The target is a bacterial HTH iclR-type domain-containing protein, with this sequence: MSQNSDAELTPSSPRFTPVQGQYLAFIYAYTQVLGRPPAEADLQRYFHVTPPSVHQMVLTLERLGLLSRQPGVARSIRLLAPPEALPLLRSPDHQPVKSSVQRY

The starting design is a 75-residue minibinder: QERFLWKSPEGVYFFARVERFDEEEAREEAYRFLREQGYRVRKEDIEVKVVRFPGKKLPLAVAIVPREKVEEEEQ

Folding the sequences together gives this model.
Amino acid sequence: MSQNSDAELTPSSPRFTPVQGQYLAFIYAYTQVLGRPPAEADLQRYFHVTPPSVHQMVLTLERLGLLSRQPGVARSIRLLAPPEALPLLRSPDHQPVKSSVQRY
Amino acid sequence: QERFLWKSPEGVYFFARVERFDEEEAREEAYRFLREQGYRVRKEDIEVKVVRFPGKKLPLAVAIVPREKVEEEEQ
């Protein structure tokens, strides 16, 4: 992403892509509304992606320190990103651009 | 964009970004939208909640209808 701003002038902010931010926003909203974290199947359904893709995203977010979870425990995701850093949740049909990249 | 549905095995969810949250207004909007989308639901069966993002002006209204309280018309 070329909007990598001047990190040296601004103290470090949480670094996540627009897509990663949407996952975090959904986890936040889901938990607030339903009182428990989403299962990976809920993420798969909301974002229209495959189970391996969801699992890989969850592992990536955990590695980045943006959430924690307990392996083998259903619905154990806990957001670690500050709520102030989260983007507003958008419809899965209105996601960041992917159309201009047709090639490699 | 500002309003969208999400279906899950547990129920139907209607999301709307609003300038200010009013429970009755949110319920009415969800009712109208669900009816327009072909769902049969009683207004009283629509739960309404609000999600506030700290530092953001626009709350997210969420209307929830459990699966057993909503019927989808197939024609």

The site combines a helical surface of the target, including Y28, V33 and Y46, with a loop carrying L88 and L89. The binder covers it with a four-stranded sheet and adjoining loops. All structures and binding effects described here come from computation rather than experiment. Each candidate applies its edits to the binder, starting from the best design so far.

## Candidate 1: strand 2 and the helix

In R17->P + Q37->N, the original arginine touches target L88 and hydrogen-bonds to the backbone of L89, while the glutamine, in the binder's helix, has no stable contact. The pair is predicted to boost binding and is carried forward.

Neither new residue holds a contact, but binder E2 now reaches target S91 and H94, while binder K56 loses its hydrogen bond. Proline restricts the backbone, so the benefit may come indirectly from how the sheet sits.

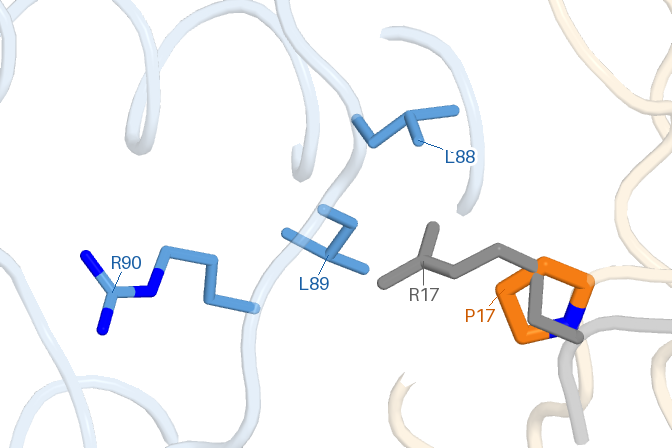
R17->P near target L88, L89 and R90, with the old side chain gray, the new one orange and target residues blue. Here and below, any dashes link polar atoms that lie close in one sampled model; the text counts only contacts that most of the models share.

## Candidate 2: the N-terminal segment

E2->R + W6->F replaces a glutamate hydrogen-bonded to target S91 and H94, and a strand 1 tryptophan lying against target F26, Y30 and Y46. Computed binding goes down, and both edits are dropped.

R2 finds no lasting partner, while F6 touches target F26, R45 and Y46. The lost hydrogen bonds or the smaller, wholly nonpolar ring could be responsible.

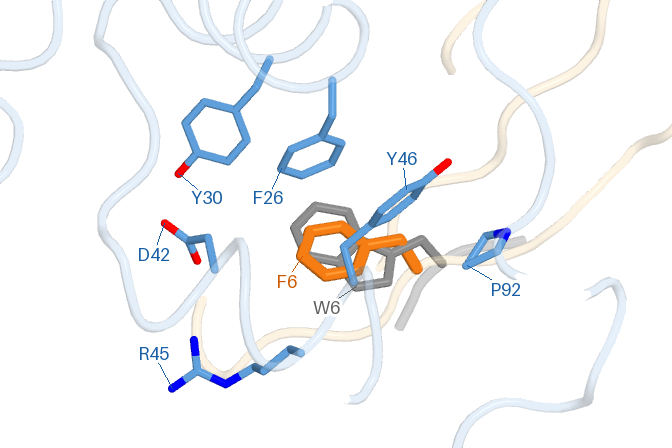
W6->F among target F26, Y30, R45 and Y46.

## Candidate 3: acids in two loops

E2->D + K56->E shortens that same glutamate beside target S91 and H94 and reverses the charge of a currently unengaged lysine. This candidate scores above the best design so far and replaces it.

The binder shifts. D2 has no stable contact, but E56 rests against target P87 and L88 and hydrogen-bonds to the L88 backbone. Binder F53 gains target A25 and P87, and binder P17 reaches target L88. A closer fit along the target loop may explain the gain.

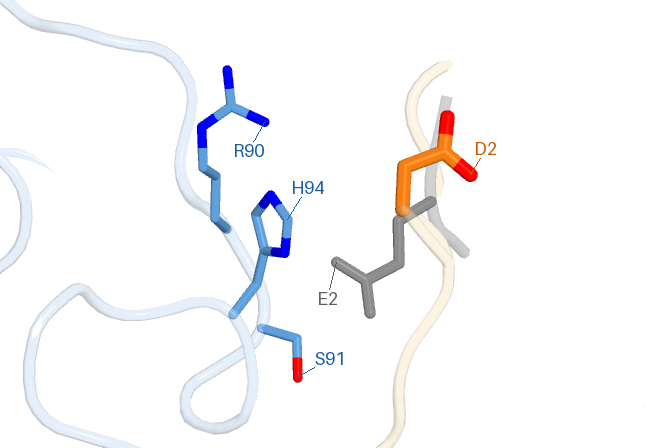
E2->D beside target R90, S91 and H94.

## Candidate 4: two phenylalanines

The edits are F4->R + F53->W. On strand 1, F4 touches target Y46 and the stretch from L89 to P92. F53, in a loop, sits among target A25, Y28 and L86 to L88. Computed binding falls sharply, so neither edit stays.

The pose moves, and R4 retains only target S91 and P92. W53 remains well surrounded and bonds to the backbone of target P87. Losing the ring against target Y46 is a plausible cost, though the bulkier W53 may also displace the binder.

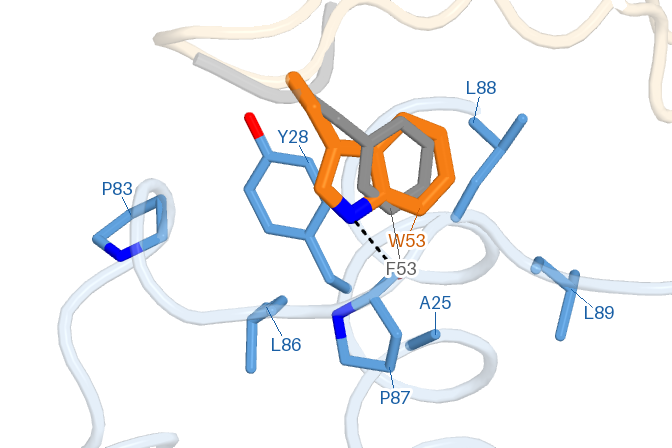
F53->W between target A25, Y28 and loop residues L86 to L89.

## Candidate 5: three rings and an acid

In D2->E + F4->W + W6->Y + F33->Y, binder D2 and F33 have no stable contacts. F4 spans target Y46 and L89 to P92, and W6 meets target F26, Y30 and Y46. Computed binding goes up, and all four edits are kept.

W4 preserves the old contacts and adds a hydrogen bond to target Y46. Y6 lies against target F26, R45 and Y46 and bonds to D42. E2 forms a salt bridge with target R90 and hydrogen bonds with S91 and H94, while Y33 stays off the interface. Rings bearing polar groups probably suit this partly polar surface, but no single edit can take the credit.

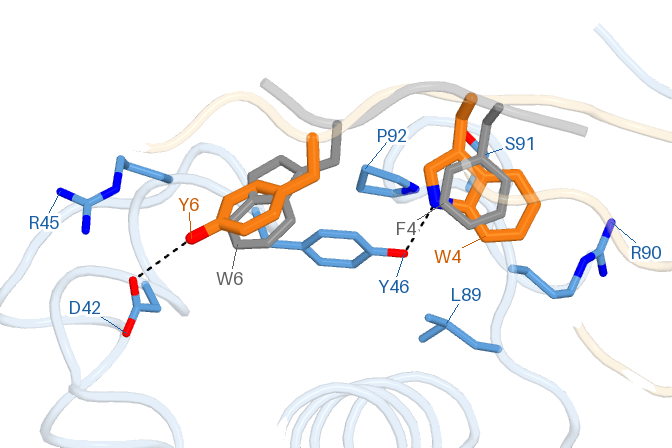
F4->W + W6->Y with target D42, R45, Y46 and L89 to P92.

## Candidate 6: four scattered positions

E2->D + K7->V + P54->Q + L60->Y alters the glutamate paired with target R90, a lysine grazing target R45, a proline against target P83 and E84, and a strand 4 leucine touching target L89. The set is predicted to diminish binding greatly and is discarded.

No reliable bound arrangement emerges, so contacts cannot explain the result. Tyrosine might crowd target L89, or removing proline might loosen the binder's loop.

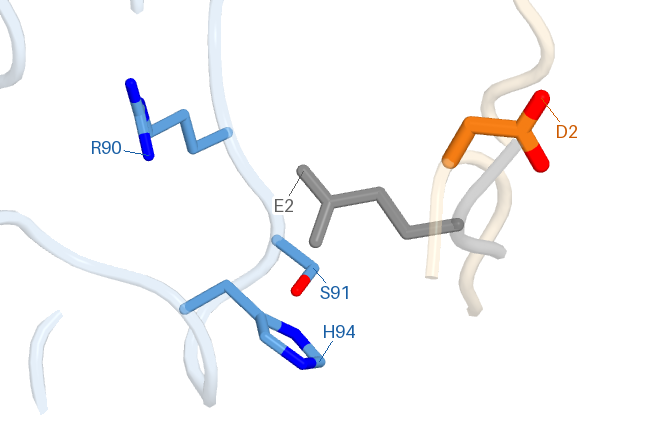
E2->D with target R90, S91 and H94.

## Candidate 7: larger loop residues

E2->W + G55->V replaces the partner of target R90, S91 and H94, along with a glycine that brushes target P83 and E84. It scores below the best design so far and is set aside.

W2 touches target L88 instead, and V55 meets target E84. Binder K57 gains hydrogen bonds to the target backbone, but binder F53 loses target A25, P87 and L88. Valine allows fewer backbone shapes than glycine and may pull the F53 loop out of place.

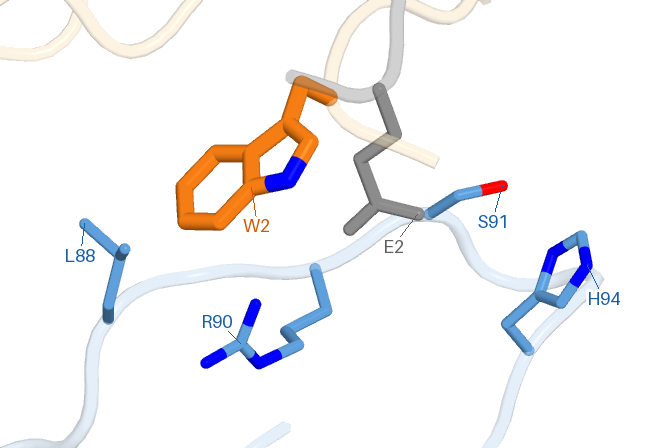
E2->W near target L88, R90, S91 and H94.

## Candidate 8: redistributing charge

Before E2->R + Y13->I + E56->K + L58->D, binder E2 pairs with target R90, Y13 touches target L34, and E56 and L58 both contact target L88. Computed binding is about unchanged, and the edits are not adopted.

R2 disengages, I13 and D58 only skim their partners, and K56 bonds to the backbone of target L86. Binder Y6 and F53 gain contacts. Either these compensate, or the lost interactions contribute little.

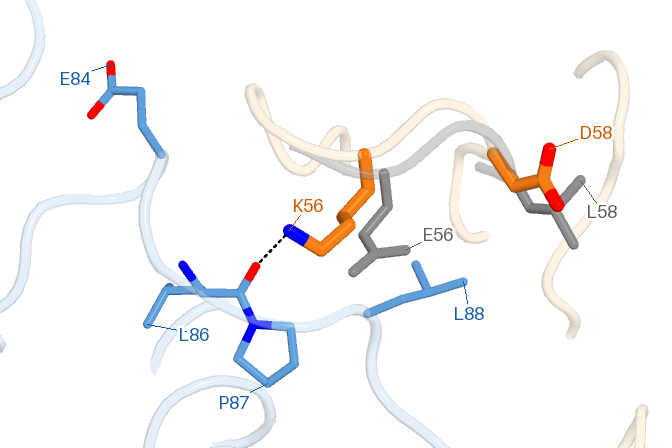
E56->K + L58->D along target E84, L86, P87 and L88.

## Candidate 9: an amide and a methyl group

E56->Q + V62->I edits the glutamate beside target P87 and L88 and a strand 4 valine touching target V33. The candidate scores about level with the best design so far, which stays.

Both new residues keep those neighbors, though the hydrogen bond from position 56 moves from the backbone of target L88 to that of L86. A negative charge seems unnecessary here.

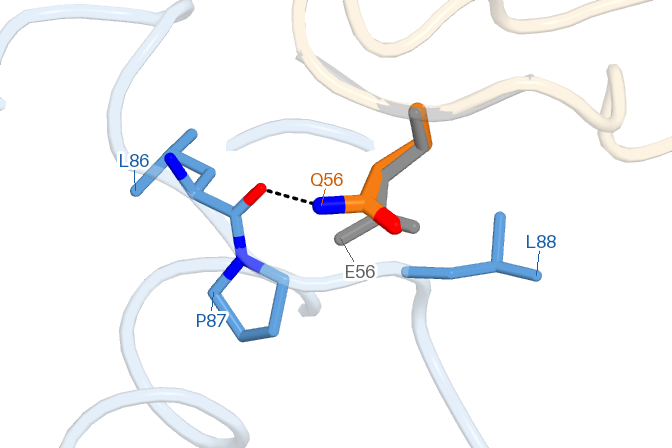
E56->Q beside target L86, P87 and L88.

## Candidate 10: two charges removed

In K49->I + E56->F, the strand 3 lysine touches target V33 and hydrogen-bonds to its backbone, as the glutamate does with target L88. Predicted binding drops steeply, and the pair is rejected.

I49 still touches target V33, and F56 target P87 and L88, but neither side chain can hydrogen-bond. Binder P17 and L58 also lose target L88. Nonpolar contact apparently cannot replace what at least one of the charged residues provides.

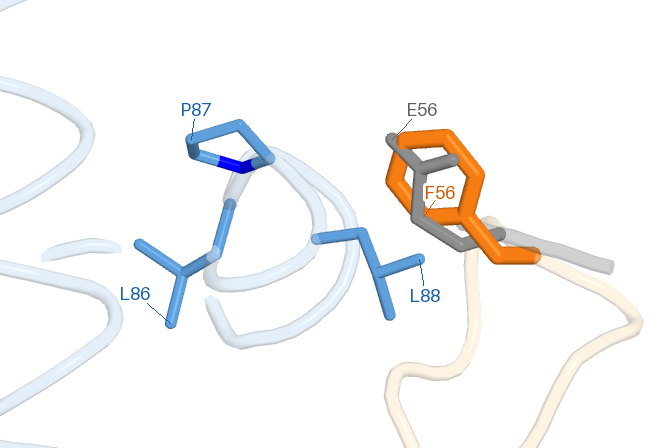
E56->F beside target L86, P87 and L88.

## Candidate 11: the rings of strand 1

W4->Y + Y6->F changes the rings that hydrogen-bond to target Y46 and D42, respectively. The edits are predicted to diminish binding and are left behind.

Most packing survives, and Y4 bonds to the backbone of target L89, but the original hydrogen bonds vanish, as does binder E2's salt bridge. This suggests that the placement of a ring's polar group matters along with its aromatic surface.

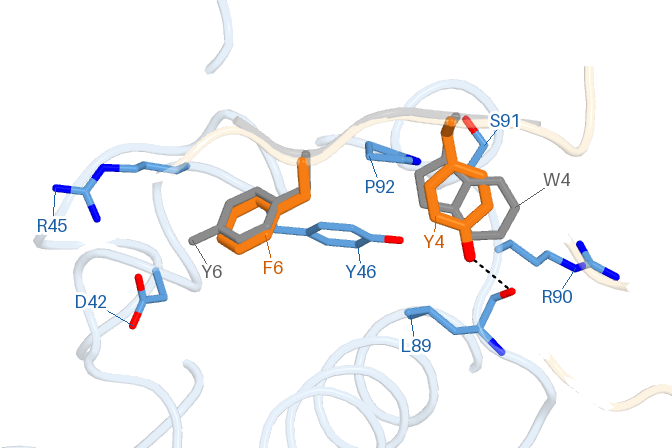
W4->Y + Y6->F with target D42, R45, Y46 and L89 to P92.

## Candidate 12: loops and strand 4

Next comes E2->F + E10->R + R52->I + L60->P. E2 pairs with target R90, E10 lies near the like-charged target D42, the R52 backbone bonds to target Y28, and L60 touches target L89. The candidate scores far below the best design so far and is dropped.

Its placement on the target is too uncertain to read contacts from. Proline lacks the backbone NH used in strand pairing, so P60 may disrupt the sheet.

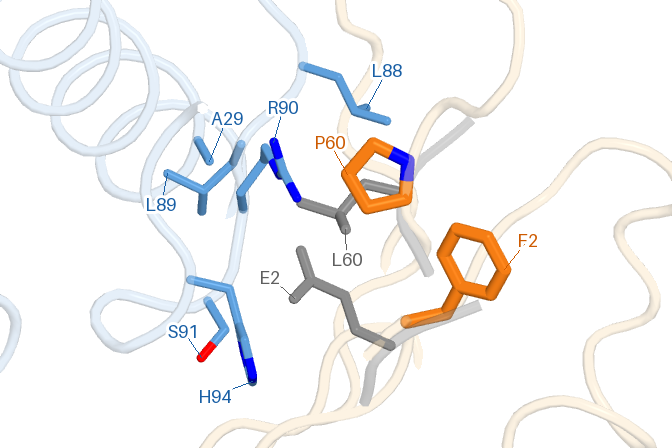
E2->F + L60->P, laid onto the earlier design's pose, near target A29, L89, R90 and H94.

## Candidate 13: polar residues on the sheet

W4->Q + F15->H replaces the tryptophan spanning target Y46 and L89 to P92, plus a strand 2 phenylalanine against target L89. Computed binding goes down a long way, and neither edit is kept.

Q4 hydrogen-bonds to target S91 but loses L89 and R90. H15 keeps target L89 and bonds to Y46. The new bonds probably fail to repay the loss of hydrophobic surface.

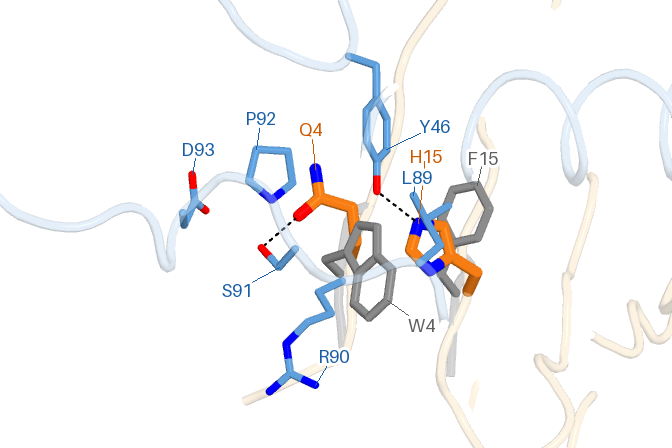
W4->Q + F15->H around target Y46 and L89 to D93.

## Candidate 14: related side chains

K49->R + E56->Q revisits the residues bonded to the target backbone at V33 and L88. Predicted binding holds roughly steady, and the best design so far is unchanged.

Q56 again bonds to target L86. R49 touches target V33 without the hydrogen bond, which suggests that length or positive charge matters more at position 49 than that bond does.

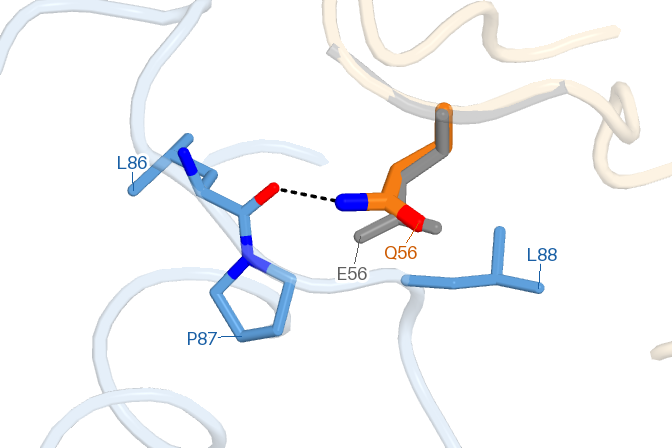
E56->Q with target L86, P87 and L88.

## Candidate 15: aliphatic side chains

In E2->L + F15->I + V51->I + F53->L, E2 starts beside target R90 and F15 against target L89. V51 covers target Y28, A29 and Q32, and F53 bridges target A25 and Y28 to P87 and L88. A large fall in computed binding rules the set out.

The binder shifts. L2 reaches target L89, I15 loses contact, I51 keeps only target Q32, and L53 touches the target helix but not the loop. Binder W4 also loses its bond to target Y46. The two phenylalanines may help hold the whole sheet in position.

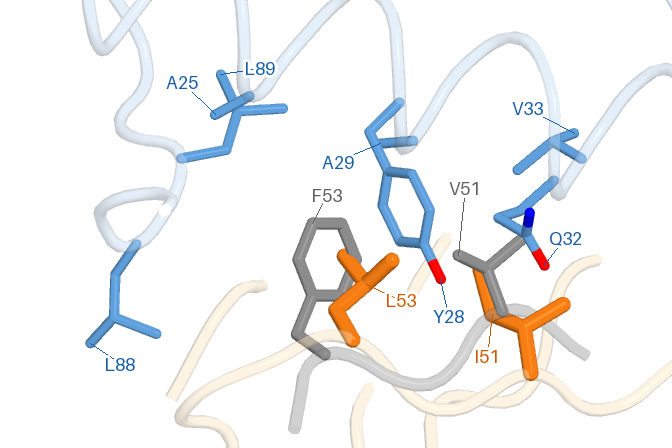
F53->L + V51->I near target A25, Y28, A29, Q32 and L88.

## Candidate 16: positions 15 and 53

F15->D + F53->M exchanges the ring against target L89 and the ring between target Y28 and L88. This is predicted to diminish binding severely, and both phenylalanines stay.

The modelled complex is too uncertain to interpret. Burying an acid against leucine would probably be costly, and flexible methionine may substitute poorly for a flat ring.

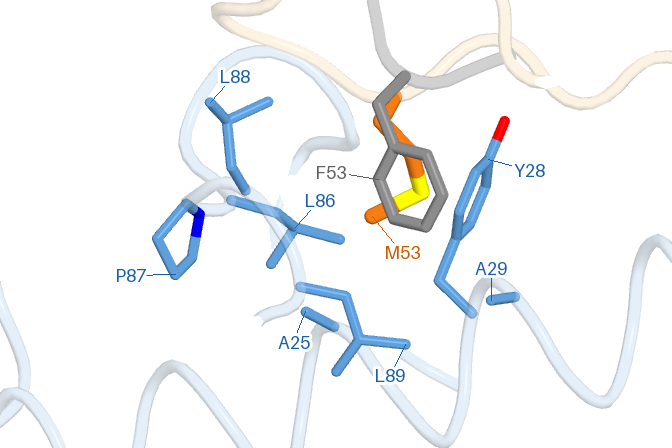
F53->M with target A25, Y28, A29 and L86 to L89.

## Candidate 17: positions 49 and 56

K49->G + E56->I removes the side chain touching target V33 and replaces the acid bonded to target L88. The pair scores far below the best design so far and is discarded.

G49 makes no stable contact, while I56 still lies against target P87 and L88. Binder F15 loses target L89, and binder E2 loses target R90. Glycine may both give up a useful contact and destabilize strand 3.

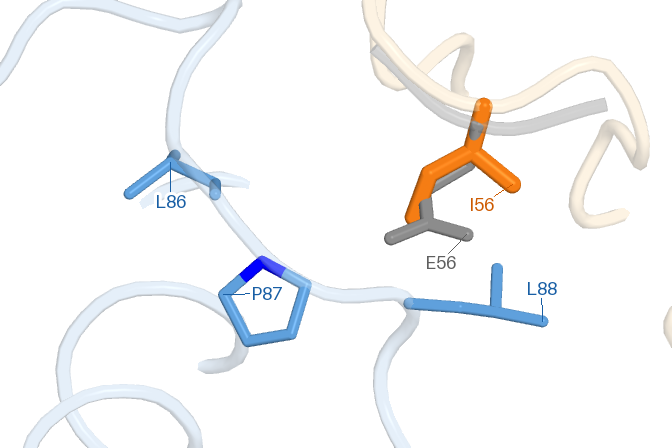
E56->I beside target L86, P87 and L88.

## Candidate 18: positions 13 and 56

Y13->W + E56->L edits the tyrosine on target L34 and the glutamate on target P87 and L88. Computed binding hardly moves, so the edits are not taken up.

W13 spreads across target Y30, V33 and L34, and L56 keeps its neighbors without a hydrogen bond. Binder E10 gains a salt bridge to target R36 as binder E2 loses its own. Unless the gains mask a cost, position 56 tolerates a nonpolar residue, which points toward position 49 as the cause in candidates 10 and 17.

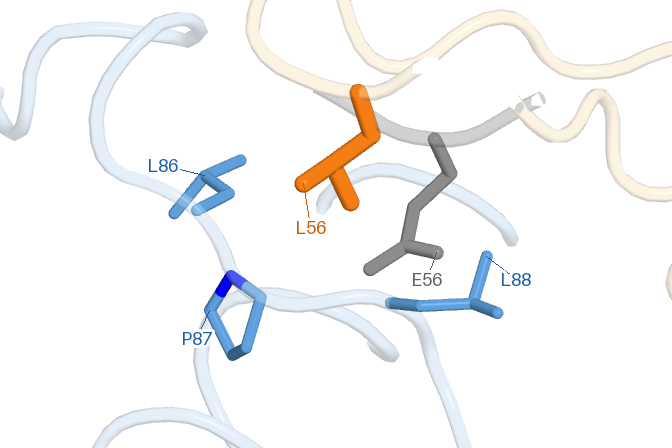
E56->L beside target L86, P87 and L88.

## What the predictions favor

The best design overall is candidate 5, predicted to bind far better than the start. Its net edits are F4->W + W6->Y + R17->P + F33->Y + Q37->N + K56->E.

Its sequence is: QERWLYKSPEGVYFFAPVERFDEEEAREEAYRYLRENGYRVRKEDIEVKVVRFPGEKLPLAVAIVPREKVEEEEQ

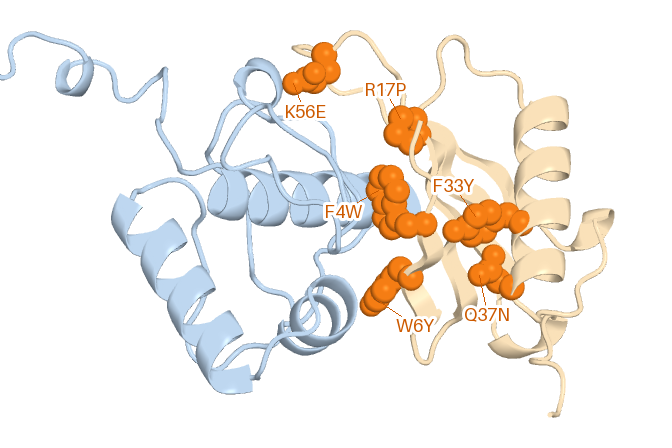
The final complex, with the target pale blue, the binder pale orange and side chains that differ from the start as orange spheres.

Because edits always come in groups, preferences at single positions are inferences. The predictions favor an aromatic core on the binder: W4 against target Y46 and L89 to P92, Y6 reaching target D42, F15 on target L89, and F53 between the target's helix and loop. Positions 4 and 6 appear to want rings that can hydrogen-bond, and positions 15 and 53 hydrophobic rings.

Around that core, they favor keeping binder P17, V51 and L60, with a long, positive side chain at position 49 beside target V33. Binder positions 2, 13 and 56 accept more variety. The edits to avoid are those that accompany the largest predicted losses, chiefly replacing core rings with small or charged side chains, putting isoleucine or glycine at 49, and putting tyrosine or proline at 60.